The target was a STAS/SEC14 domain-containing protein from unclassified Candidatus Riflebacteria. Its sequence, possibly a single domain of that protein: MGVTFEKEDHIVVFTLAGINTVEQADEAFREAFGSPDDDRVYSVLVDARLSLRHRDLSEVSVVAELLTTYRKRIGNKCALVMDEKRPKSLELERRLAGFSLREKIEFALFYDIASAKDWIEELSDA

The site combined a helical face, running from Leu90 to Arg102, with a strand from Phe107 to Phe110 and nearby residues such as Lys88, Tyr111 and Trp119.

The starting design was a 79-residue minibinder: GRELAIFPKEYLFSEDPDKFYFIEVDADTFDVSVEYLSDNASEEFKERVRELAQEALDLVRAGNYRELRRKFRIIFRYR

All structures and binding effects described here were computed, not measured. Each design was made from, and compared with, the best one so far, called the reference. Residues numbered above 79 belong to the target, and the others named here belong to the binder.

For binding to the target, F13D was predicted to be inconsequential. The binder's loop residue Phe13 had rested on target Gly98, whereas aspartate only grazed Arg94. Binder Arg73 gained a hydrogen bond to Ser100, which may have offset the lost packing.

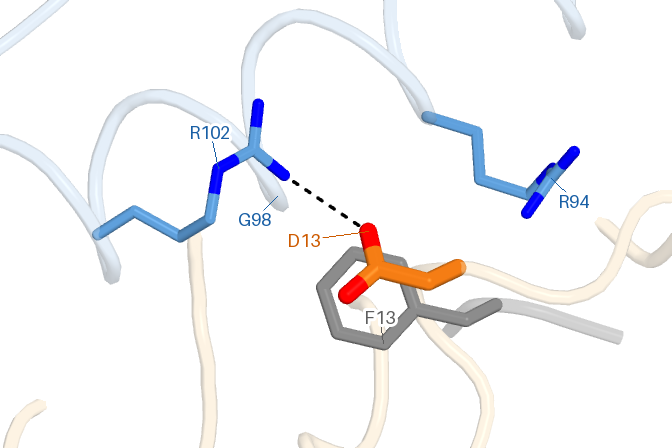
F13D near target Arg94, Gly98 and Arg102, with the old side chain gray, the new one orange and target residues blue. These views use one predicted model apiece and draw its polar contacts as dashes; the text counts only contacts that most of the models share.

Under the F7Y/R73E variant, the modelled interaction was essentially unaffected. In the binder's first strand, tyrosine covered target Glu93, Arg94 and Ala97 just as Phe7 had. In the fourth strand, Glu73 gave up arginine's contact with Ala97 but kept Leu101 and hydrogen-bonded to Ser100, apparently an even trade.

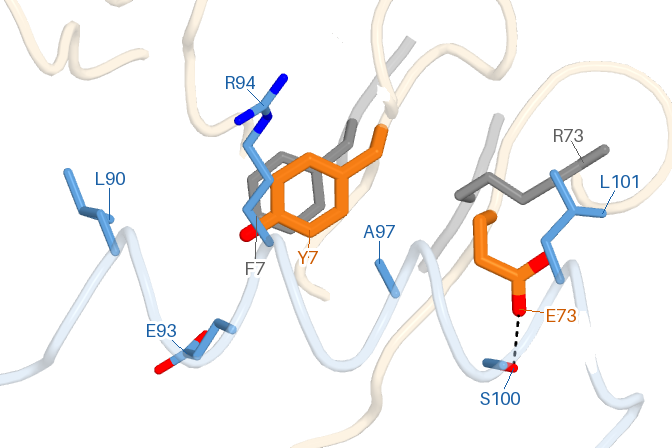
F7Y/R73E with target Glu93, Arg94, Ala97, Ser100 and Leu101.

The sequence containing I75T was predicted to bind about as tightly as the reference. Ile75, in the fourth strand, had sat against target Leu96, Ala97 and Leu109, while the smaller threonine only skimmed the target strand. The contacts did not explain why losing this packing cost so little.

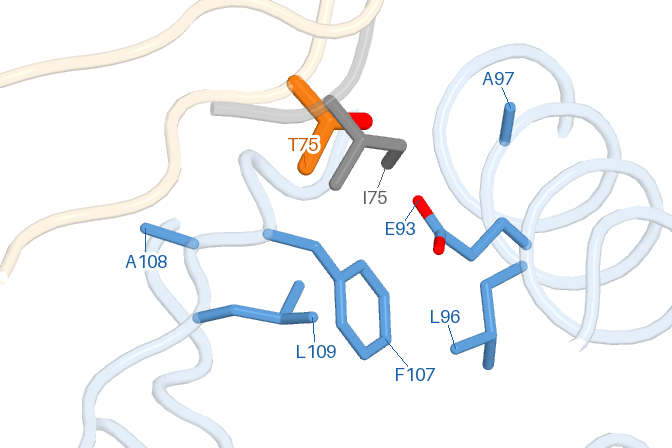
I75T with target Leu96, Ala97 and Phe107 to Leu109.

I75L likely left complex formation unaffected in the model. Leucine kept target Leu96 and Leu109 and exchanged Ala97 for Phe107, so this hydrophobic patch still had a partner of similar size. The starting design remained the reference.

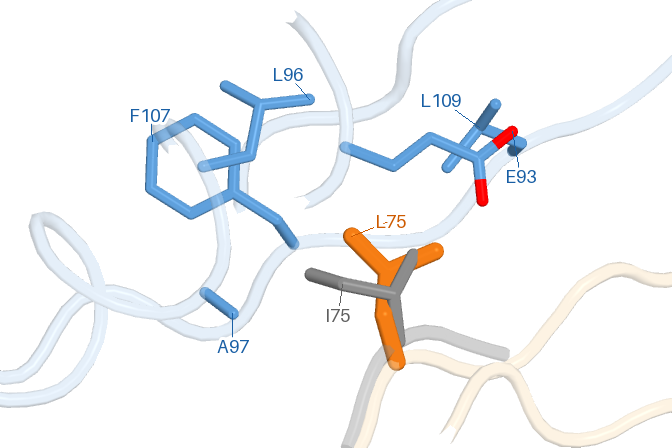
I75L among target Leu96, Ala97, Phe107 and Leu109.

Relative to the reference, Y21F was computed to favor complex formation. Both rings at this second-strand position had only marginal contact with target Leu90, so the benefit of removing the hydroxyl may have been indirect. Elsewhere, binder Arg73 gained a hydrogen bond to Ser100 and binder Arg77 reached Tyr111. Y21F was carried forward.

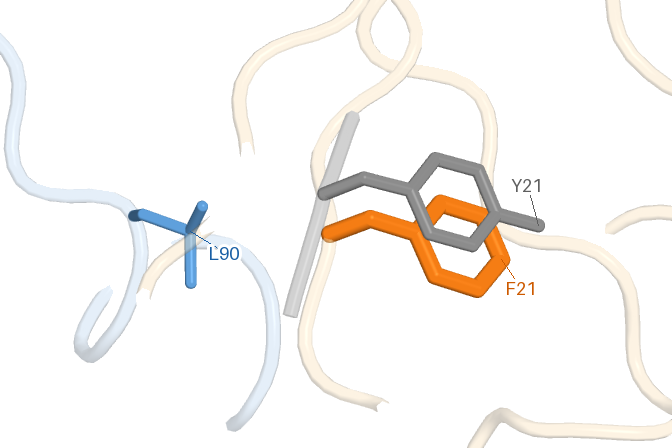
Y21F beside target Leu90.

For predicted binding, F13D/I75F was harmful. In this reference Phe13 lay across target Gly98, Leu101 and Arg102, all of which aspartate abandoned. Phe75 traded Ala97 for Phe107 and Ala108, and binder Arg77 left Tyr111. F13D had been tolerated earlier but now had more packing to lose, so either it or the bulky ring at 75 could have been responsible. Neither was kept.

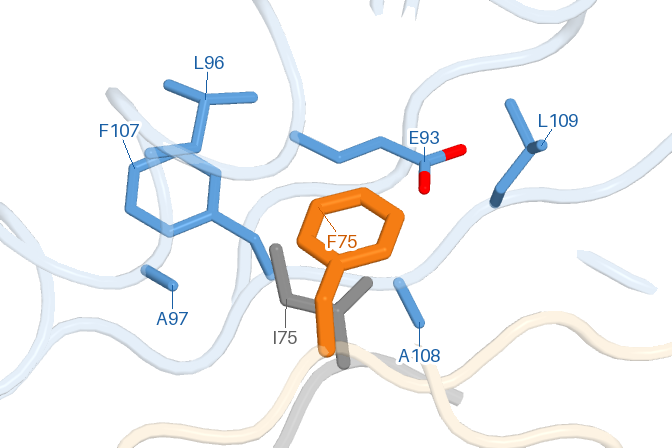
I75F with target Glu93, Leu96, Ala97 and Phe107 to Leu109.

Under the F22S variant, the modelled interaction was strongly favored. Phe22, in the second strand, had pressed on target Leu90 and Glu93, while serine scarcely reached Leu90. Binder Phe20 now met Leu90 and binder Leu37 met Glu91, although some contacts disappeared, including a salt bridge from binder Glu3 to Lys88. Removing the ring perhaps let neighboring residues settle against the helix. F22S joined Y21F in the reference.

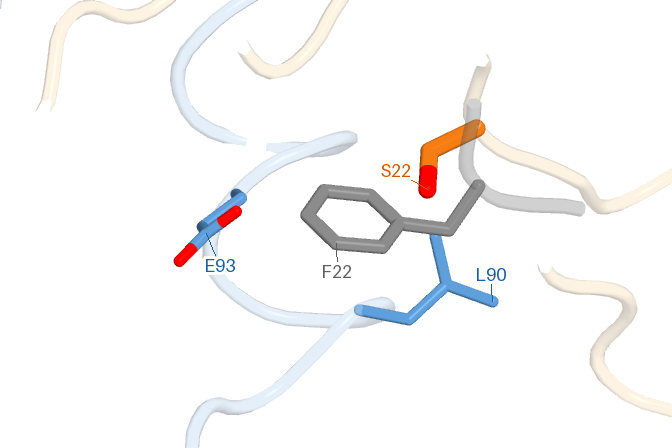
F22S facing target Leu90 and Glu93.

The sequence containing F7Q was expected to bind far more loosely. Phe7 had spanned target Leu90, Glu93, Arg94 and Ala97, and with glutamine the binder could not be placed reliably. A flexible amide was probably a poor substitute for a ring lying over alanine and the nonpolar stems of charged residues.

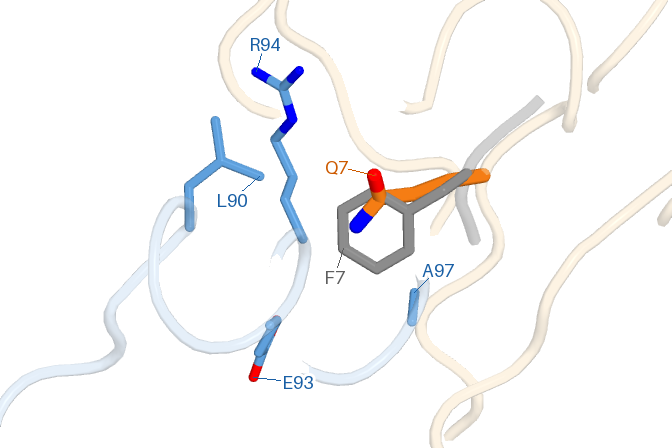
F7Q with target Leu90, Glu93, Arg94 and Ala97.

L12A likely disfavored complex formation, by a large computed margin. This loop position kept its backbone hydrogen bond to target Arg94, but alanine lost leucine's packing against Ala97, Gly98 and Leu101. A methyl group seemed too short to cover that surface.

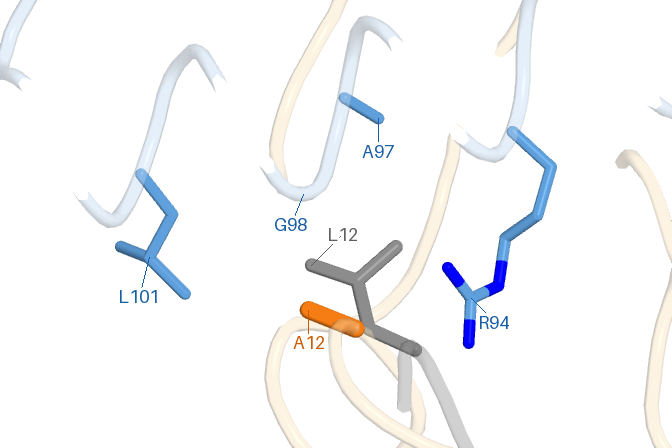
L12A with target Arg94, Ala97, Gly98 and Leu101.

Relative to the reference, A5Q/I75E was predicted to disfavor complex formation strongly. Ala5, in the first strand, had only brushed target Glu93, while Ile75 had contacted Leu96, Ala97 and Leu109. No dependable bound arrangement emerged for the new design. A carboxylate on that hydrophobic patch was a plausible cause, but neither change was tested alone.

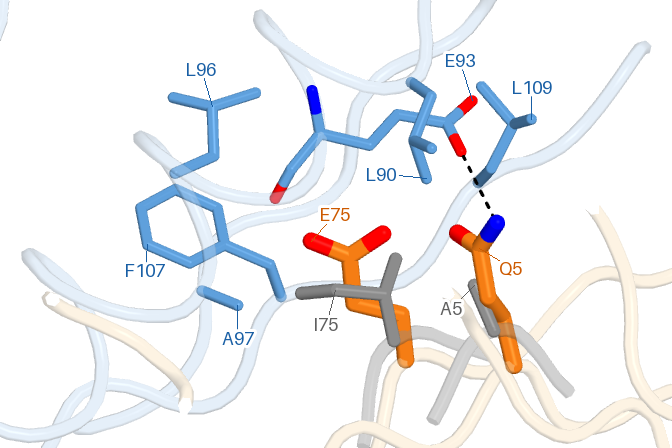
A5Q/I75E with target Leu90, Glu93, Leu96, Ala97 and Leu109.

For modelled binding, F20Q/F76P was beneficial. In its loop, Gln20 kept target Arg94 but gave up phenylalanine's contacts with Leu90 and Glu91, while binder Ser22 and Glu35 closed onto Leu90. In the fourth strand, Pro76 preserved the backbone hydrogen bond with Leu109 and added packing on Ala108. Proline can still accept a hydrogen bond through its carbonyl and may have stiffened the strand, though the credit could not be divided. Both changes entered the reference.

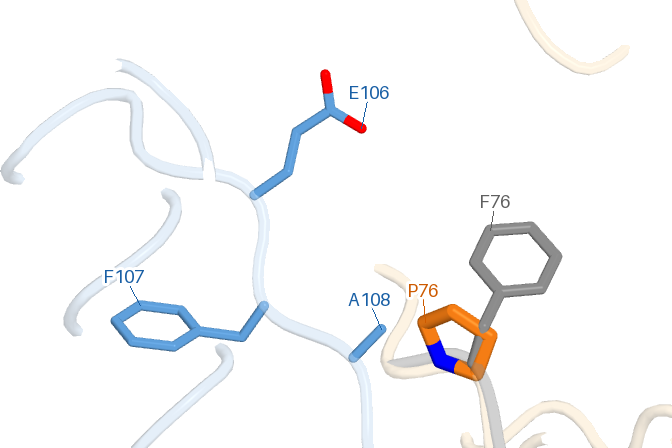
F76P beside target Glu106, Phe107 and Ala108.

Under the F7Y/E24A variant, the predicted interaction was heavily disfavored. Tyr7 held target Arg94 and Ala97 but lost Glu93. Alanine in the second strand removed Glu24's salt bridge to Lys88, along with its proximity to the like-charged Glu93. Because F7Y had been tolerated alongside R73E, the missing salt bridge was the likelier cause, although that comparison came from an earlier reference.

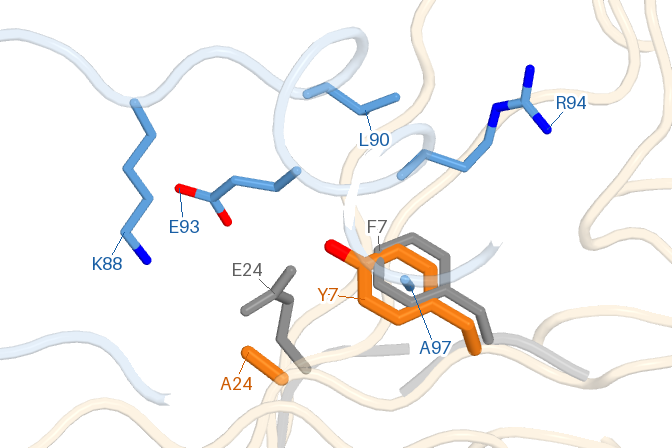
F7Y/E24A with target Lys88, Glu93, Arg94 and Ala97.

The sequence containing Y36W/L37R bound with roughly unchanged tightness in the model. Tryptophan in the third strand, like tyrosine, hardly met target Leu90, and Arg37 in the adjoining loop lost leucine's contact with Glu91. Both positions appeared peripheral, and the reference stood.

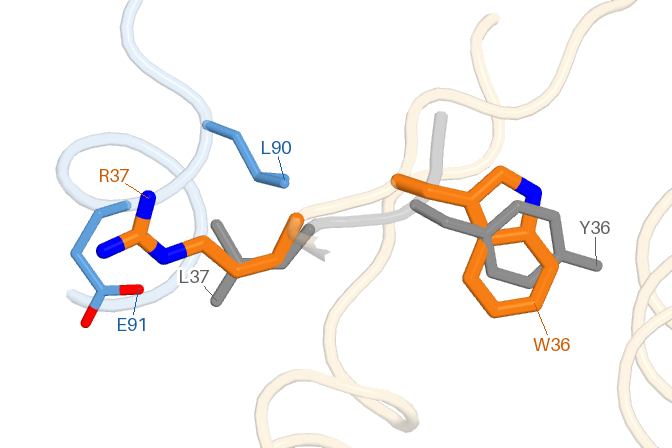
Y36W/L37R near target Leu90 and Glu91.

L12A, repeated on the reference that now included F20Q/F76P, was again computed to disfavor complex formation sharply. The backbone bond to target Arg94 survived while contact with Ala97, Gly98 and Leu101 vanished, reinforcing the inference that the leucine side chain itself mattered.

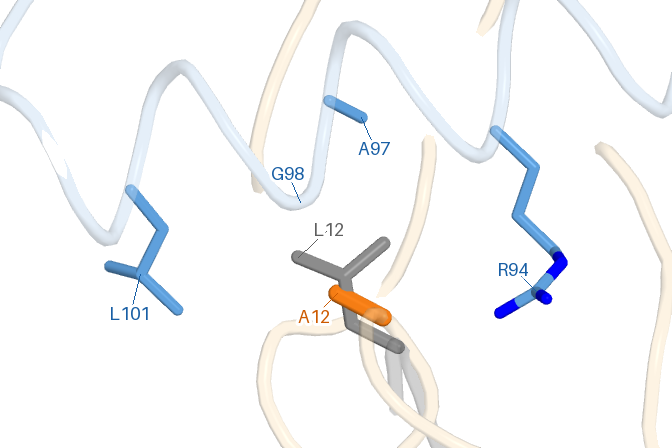
L12A facing target Arg94, Ala97, Gly98 and Leu101.

Relative to the reference, R73A seemed to leave predicted complex formation unaffected. Arg73 had hydrogen-bonded to target Ser100 and leaned on Leu101, whereas alanine made only a glancing contact with Ala97. Those arginine contacts apparently contributed little overall.

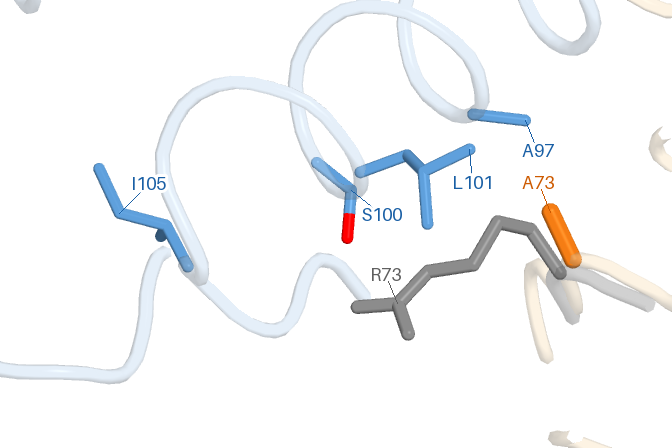
R73A with target Ala97, Ser100, Leu101 and Ile105.

For predicted binding, R73H/R77Y was very harmful. His73 kept the hydrogen bond to target Ser100 but lost Leu101. Further along the fourth strand, Tyr77 replaced arginine's salt bridge to Glu93 with a hydrogen bond, and binder Leu12, Ser22 and Ile75 each lost some packing. Given the tolerance of position 73, losing the charge or adding a ring at 77 was the more probable cause, though it was not isolated.

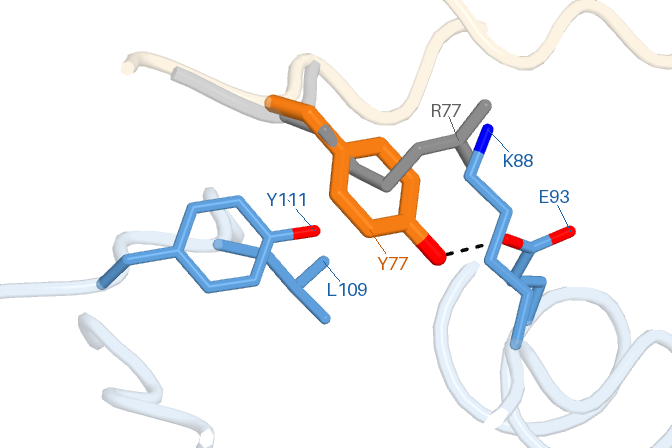
R77Y among target Lys88, Glu93, Leu109 and Tyr111.

The best design overall carried F20Q/Y21F/F22S/F76P. It had a confidently modelled interface and was predicted to bind far better than the start. Its sequence: GRELAIFPKEYLFSEDPDKQFSIEVDADTFDVSVEYLSDNASEEFKERVRELAQEALDLVRAGNYRELRRKFRIIPRYR

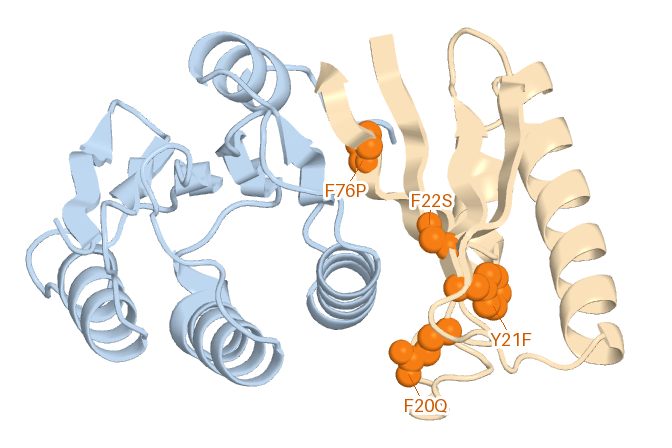
The final complex, with the target pale blue, the binder pale orange and side chains that differ from the start as orange spheres.

Taken together, the predictions favored a binder that covered the target helix around Ala97 with an aromatic ring at position 7 and a leucine-sized hydrophobic side chain at 12. Glutamine at 7 and alanine at 12 were the clearest things to avoid. Paired changes also suggested keeping an acid at 24 for target Lys88 and arginine at 77 for target Glu93.

Along the target strand, the favored design paired the backbones of Pro76 and Tyr78 with Leu109. Position 75 accepted isoleucine, leucine or threonine, while designs that included glutamate or phenylalanine there fared worse. Positions 36, 37 and 73 were permissive. Near target Leu90, more bulk did not mean better predicted binding: serine was much preferred to phenylalanine at 22, phenylalanine was preferred to tyrosine at 21, and glutamine at 20 was favored together with proline at 76.